# Fitting a minibinder to a nucleotidyltransferase

How do you grip a surface that is both greasy and charged? This site, on a nucleotidyltransferase family protein from Bacteroidota, mixes aromatic and aliphatic side chains with acids, bases and loop backbone. A binder must cover the nonpolar parts without stranding the polar ones.

Target: MDIFDEEIIKLFAALNDNNVLYIVVGGLAINLHGYDRFTGDVDVWLKDTSANRKNLRQAFVDCDMPDYPMLETMQFVPGWTDFHLNNSVRLDIMTDMKGIDNYSFDECLEMAATAELEDTIIPFLHISQLIDNKKAVDRPKDQLDVIALKRIQEMREQETDLENNIDNDHDEDRSYKGRKR

Starting 66-residue minibinder: SPKELTDEQKEKYKKLYKKLLKKYKEFFGEEMEEPIKEVIADELEEYLDDRGLSTESIDWEEWANQ

A model of the two together, with the target as the first chain:
Amino acid sequence: MDIFDEEIIKLFAALNDNNVLYIVVGGLAINLHGYDRFTGDVDVWLKDTSANRKNLRQAFVDCDMPDYPMLETMQFVPGWTDFHLNNSVRLDIMTDMKGIDNYSFDECLEMAATAELEDTIIPFLHISQLIDNKKAVDRPKDQLDVIALKRIQEMREQETDLENNIDNDHDEDRSYKGRKR
Amino acid sequence: SPKELTDEQKEKYKKLYKKLLKKYKEFFGEEMEEPIKEVIADELEEYLDDRGLSTESIDWEEWANQ
Repeated sequence: MDIFDEEIIKLFAALNDNNVLYIVVGGLAINLHGYDRFTGDVDVWLKDTSANRKNLRQAFVDCDMPDYPMLETMQFVPGWTDFHLNNSVRLDIMTDMKGIDNYSFDECLEMAATAELEDTIIPFLHISQLIDNKKAVDRPKDQLDVIALKRIQEMREQETDLENNIDNDHDEDRSYKGRKR
Repeated sequence: SPKELTDEQKEKYKKLYKKLLKKYKEFFGEEMEEPIKEVIADELEEYLDDRGLSTESIDWEEWANQ
């Protein structure tokens, strides 16, 4: 799947323009974190409120998908309530995320990473929460995903440690300033 | 009533399978080949099934070894 595909960007632009509250999860979120593995669908975690469902319904219409009145009341059951973009990419919508029950949707959205795809800002699940979700689902593909995500997390921590060591080497000014009182 | 893959489609997805297998083995290591083969096959089966295409004519182990 090409994340720069016109229909995928059009979907996210419509979600944002309609103030839909969502977080990208699953394989696309892994790709956005930097692990380029095969994924055939877009997975989004939707905040489950009546207002947000109405906004989602309007976003579908705005990106030339069918009007689905049932979006306002239906249960989202992965594998049974699938939608398709006009390029045949499957859109999976979920309102519950296994393995991260200690966080609310709003907390996860606040912590979410962001990507910019052709001027469209896309929130995707924080790497630690994505790892926890994958561990809880624990399919063979999720086990490979955990390995890859942990490597990325470790590389990010190592990069942060190097930056802190550089900053610490330049902190002599603070030490001198603290003595000026 | 899924449609069978044409010979042209089989060749296309065989190339994709082999590309993914090589890429994942380089990333995860050669010792991970068996779980990698299973994951790629499962992902492509789901992808093709969603598009109304039958995978009954695919021998994944044969594709891995060619």

All structures and binding effects here are computed from models, not measured. Each mutant is built on, and compared with, the best design so far: the incumbent.

## 1. E46K and D50I

Problem: Binder E46 forms salt bridges with target R90 and K141, while D50 pairs with R90 and hydrogen-bonds to H84. How do E46K and D50I alter recognition?

Solution: Predicted recognition worsens sharply, and no reliable binding pose emerges. Replacing both acids, one with a positive charge, probably leaves R90 poorly matched.

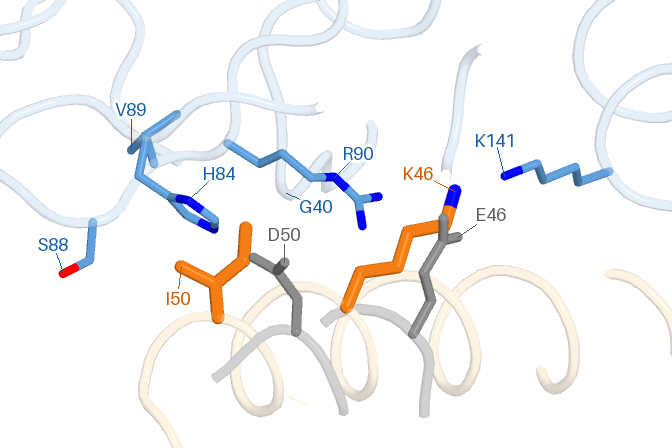
E46K and D50I near target H84, R90 and K141, with old side chains gray, new ones orange and target residues blue. Dashes in these pictures mark polar contacts in a single prediction; a bond that most other predictions lack is treated as absent in the text.

## 2. L20H

Problem: Binder L20, in the first helix, rests against target F38. Which way does affinity move with L20H?

Solution: Far downward, in the prediction. Histidine still meets F38, but binder K23 loses its hydrogen bond to the target's D36 backbone. A polar ring may suit this spot less than leucine.

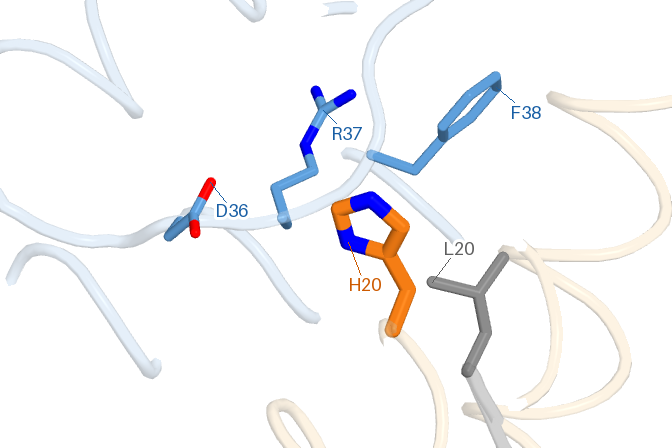
L20H beside target D36, R37 and F38.

## 3. I36Y and L44V

Problem: In the binder's second helix, I36 grazes target L144 and L44 packs against F38. What should I36Y and L44V do to binding?

Solution: They are expected to diminish it greatly. Tyrosine still only grazes L144, valine scarcely reaches F38, and hydrogen bonds to the target's D36 and F38 backbone disappear. Shortening L44 may loosen the fit, though either substitution could be responsible.

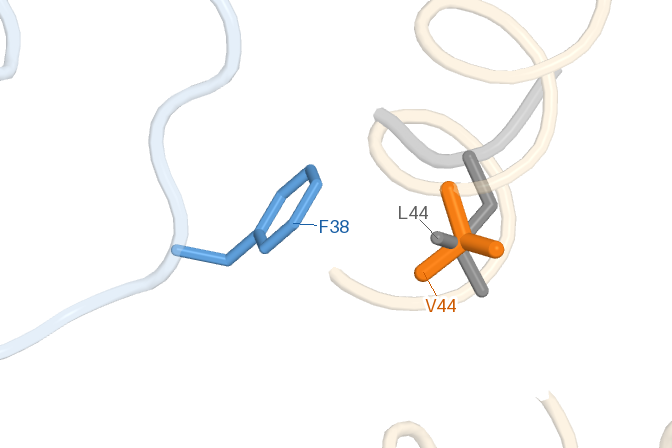
L44V beside target F38.

## 4. M32S

Problem: Binder M32 brushes target L144 and I147. How does M32S alter recognition?

Solution: Predicted recognition worsens. Serine makes no lasting target contact, and binder E46's salt bridge to R90 and K23's bond to the D36 backbone vanish. Methionine's bulk may help seat the binder.

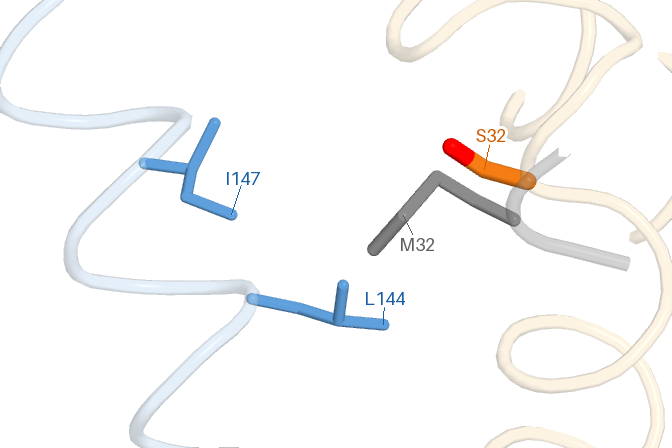
M32S near target L144 and I147.

## 5. Y24R and R51A

Problem: Binder Y24 lies against target R37 and hydrogen-bonds to the F38 backbone, while R51 bonds to the S88 backbone. Where does affinity go with Y24R and R51A?

Solution: Steeply downward, the model predicts, with no dependable pose. Losing backbone anchors on separate target segments could explain it, but their contributions are inseparable here.

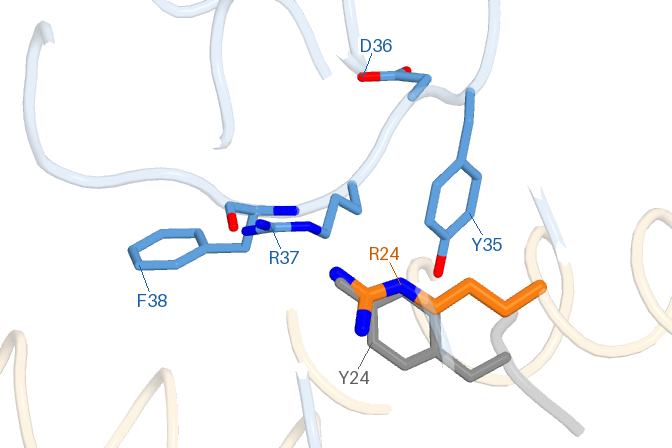
Y24R near target Y35, D36, R37 and F38.

## 6. Y24K

Problem: Binder Y24 contacts target R37 and F38. What is the expected effect of Y24K alone?

Solution: Weaker binding is expected. Lysine hydrogen-bonds to target Y35 but gives up tyrosine's contacts. Like arginine, it brings positive charge near R37, where an uncharged ring probably fits better.

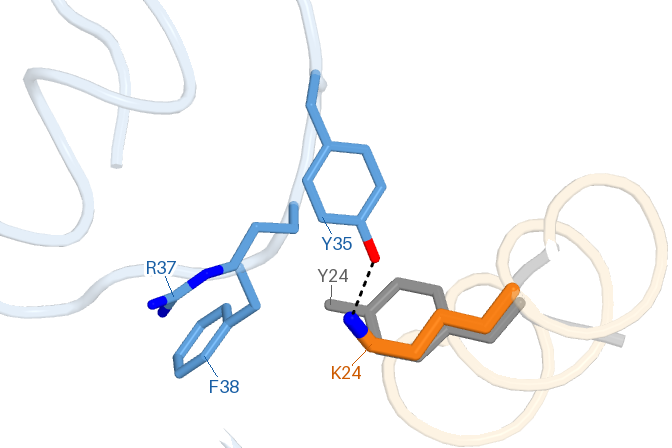
Y24K beside target Y35, R37 and F38.

## 7. E38I and E43Y

Problem: Binder E38 has no persistent target contact, while E43 packs against target F38 and forms a salt bridge with K141. How do E38I and E43Y alter recognition?

Solution: Predicted recognition is far worse, and the model finds no convincing pose. Losing the salt bridge is a plausible cause, although E38I may contribute.

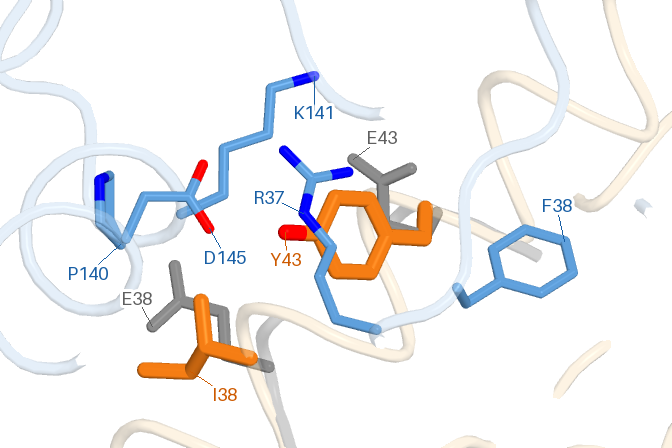
E38I and E43Y near target R37, F38 and K141.

## 8. E43W

Problem: Binder E43 touches both F38 and K141 on the target. Which way does E43W move affinity?

Solution: Predicted affinity drops a long way, again without a trustworthy pose. This isolates position 43 and suggests that a bulky ring cannot replace the acid facing K141.

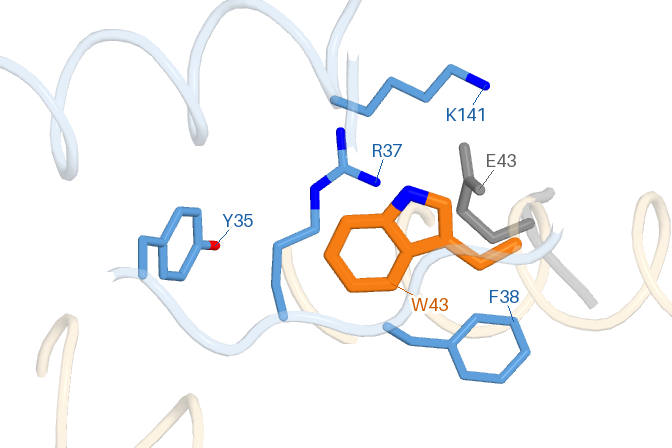
E43W near target R37, F38 and K141.

## 9. F27Y

Problem: Binder F27 packs against target Y35 and A148, and its backbone hydrogen-bonds to R151. What should F27Y do to binding?

Solution: It is expected to enhance binding, and this mutant becomes the incumbent. Tyrosine keeps those contacts and also packs against R151. Its hydroxyl-tipped ring likely suits the boundary between nonpolar surface and charged arginine.

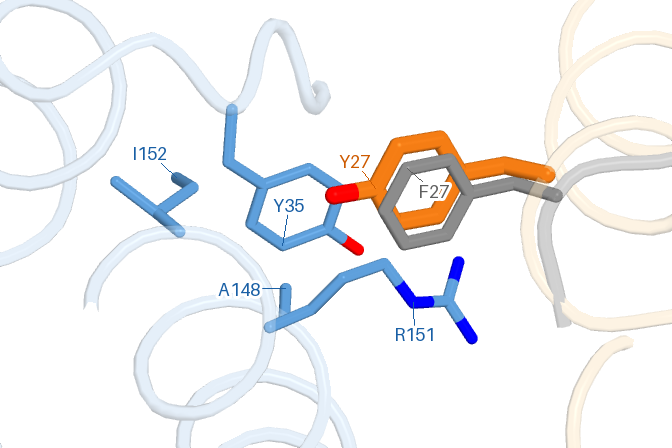
F27Y beside target Y35, A148 and R151.

## 10. P2K and F28Y

Problem: Binder P2 sits in a loop without steady target contact, while F28 nestles against target Y35, L144, I147 and A148. How do P2K and F28Y alter recognition?

Solution: Predicted recognition improves, and both are carried forward. Y28 gives up A148 but keeps the other packing, adding hydrogen bonds to Y35 and the L144 backbone. K2 makes no steady contact, so the new hydroxyl is the likelier cause, though it is not tested alone.

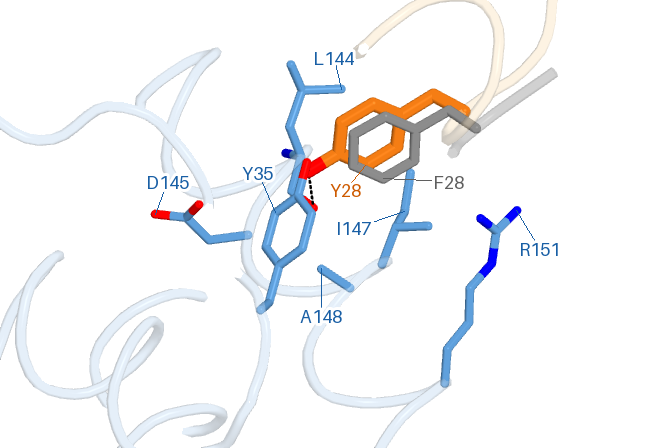
F28Y among target Y35, L144, I147 and A148.

## 11. P35M

Problem: Binder P35, in the second helix, has no stable contact with the target. Where does affinity go with P35M?

Solution: Upward, by prediction, making this the incumbent. Methionine reaches target L144, and its flexible nonpolar chain probably covers surface that proline leaves open.

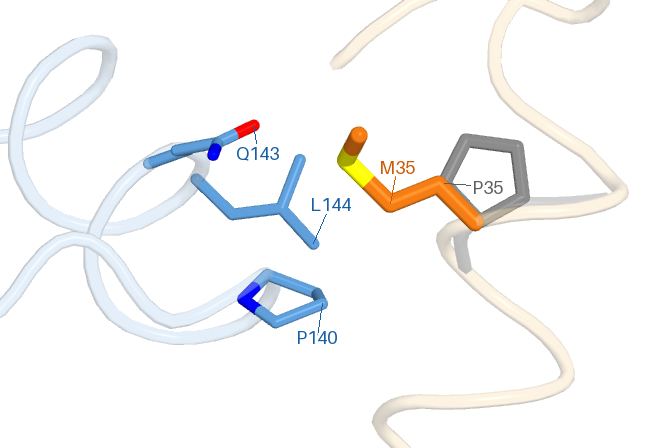
P35M near target P140, Q143 and L144.

## 12. E46W

Problem: In the incumbent, E46 pairs with target R90 but sits near the like-charged D41. What is the expected effect of E46W?

Solution: Essentially none is expected, so the incumbent stays. Tryptophan packs against R90. That contact, plus relief from D41's repulsion, may offset the lost salt bridge.

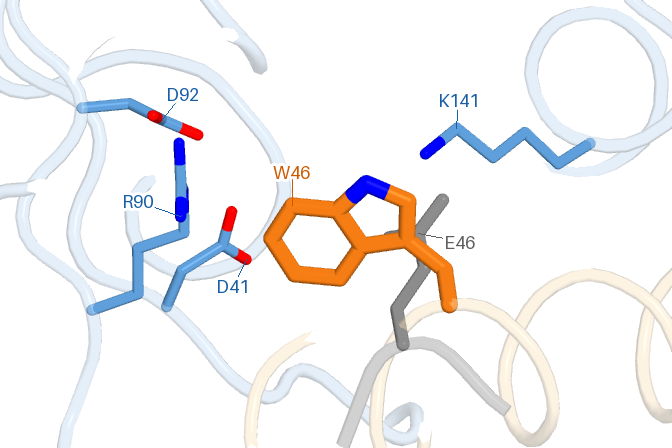
E46W near target D41, R90 and K141.

## 13. E46Q

Problem: Binder E46 lies between target R90 and D41. How does E46Q alter recognition?

Solution: Predicted recognition is about the same, and glutamate is retained. Glutamine hydrogen-bonds to R90. Removing the charge plausibly sheds attraction and repulsion in similar measure.

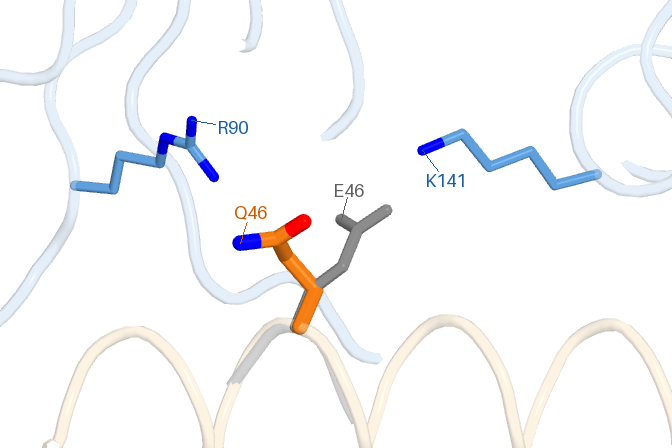
E46Q near target R90 and K141.

## 14. E46D

Problem: Binder E46 reaches far enough to pair with target R90. Which way does affinity move with the shorter acid of E46D?

Solution: Predicted affinity stays roughly put, as does the incumbent. Aspartate only skims R90, suggesting that this salt bridge brings little net benefit.

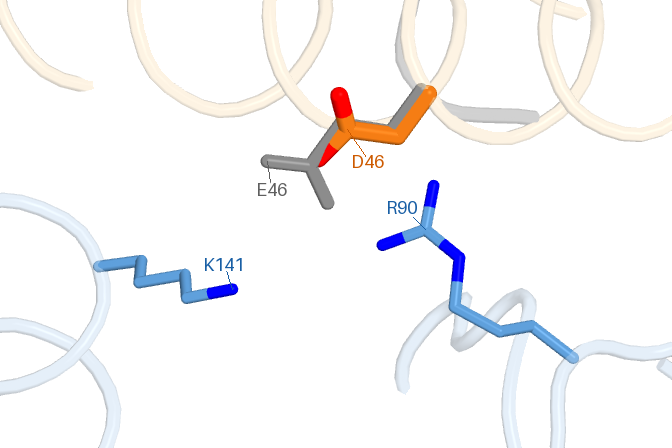
E46D near target R90 and K141.

## 15. L16I and E43W

Problem: Binder L16 lightly touches target F38, while E43 packs against F38 and pairs with K141. What should L16I and E43W do to binding?

Solution: They are expected to diminish it. Isoleucine loses touch with F38, and tryptophan packs against R37 and F38 but cannot form the salt bridge. That fits the earlier results at position 43, though L16I may share the cost.

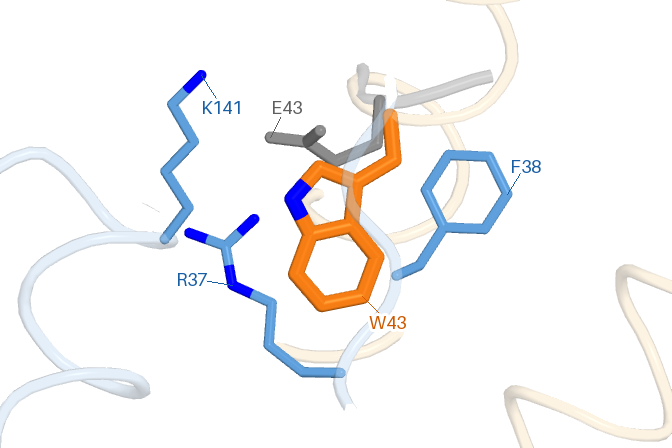
E43W beside target R37, F38 and K141.

## 16. K23Y and Y28F

Problem: Binder K23 holds target D36 by both charge and a backbone hydrogen bond, while Y28 bonds to Y35 and the L144 backbone. How do K23Y and Y28F alter recognition?

Solution: Predicted recognition worsens greatly. Y23 merely packs against D36, and F28 regains A148 but loses its hydrogen bonds. Shedding these polar links probably explains the fall, without showing which substitution costs more.

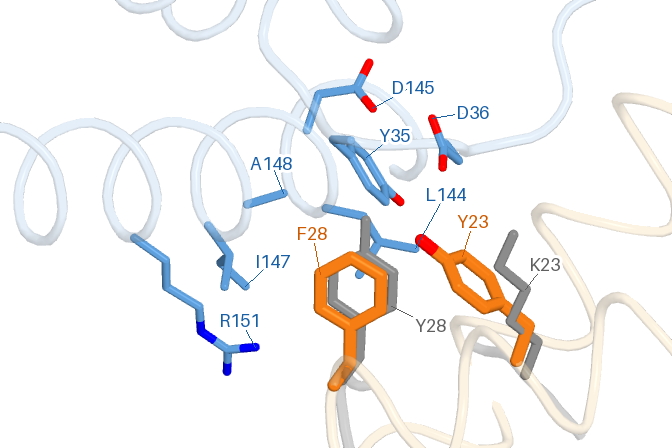
K23Y and Y28F near target Y35, D36, L144 and A148.

## What this target wants

The best design is mutant 11, carrying P2K, F27Y, F28Y and P35M. It has a confidently modelled interface and is predicted to bind far better than the starting design.

Final sequence: SKKELTDEQKEKYKKLYKKLLKKYKEYYGEEMEEMIKEVIADELEEYLDDRGLSTESIDWEEWANQ

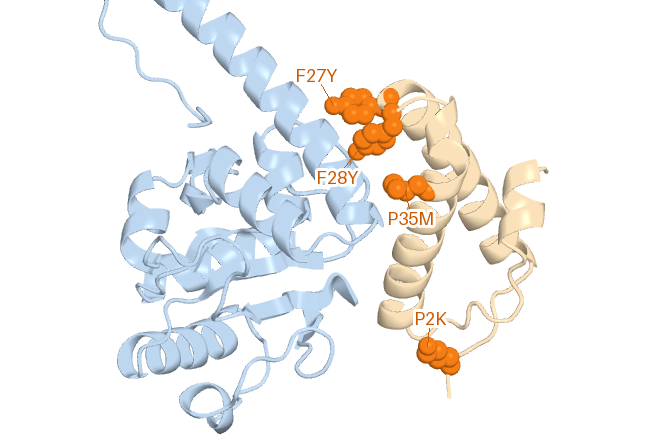
The final complex, with the target pale blue, the binder pale orange and side chains changed from the start as orange spheres.

The predictions favor nonpolar cover for two target patches. Binder L20, L44 and Y47 surround F38, while Y28, M35 and V39 pack against L144, with M32 in support. Tyrosine suits binder positions 24, 27 and 28, where a ring can pack beside polar partners.

They also favor keeping the charge pairs: binder K23 with target D36, E43 with K141, and D50 with R90. Only E43 is tested alone. Position 46 is more forgiving, accepting tryptophan, glutamine or aspartate without predicted gain.

The changes to avoid, on these predictions, are histidine at 20, a positive charge at 24, serine at 32 and large aromatics at 43. Shortening L44 and removing both acids near R90 also look risky, though that evidence comes from paired substitutions.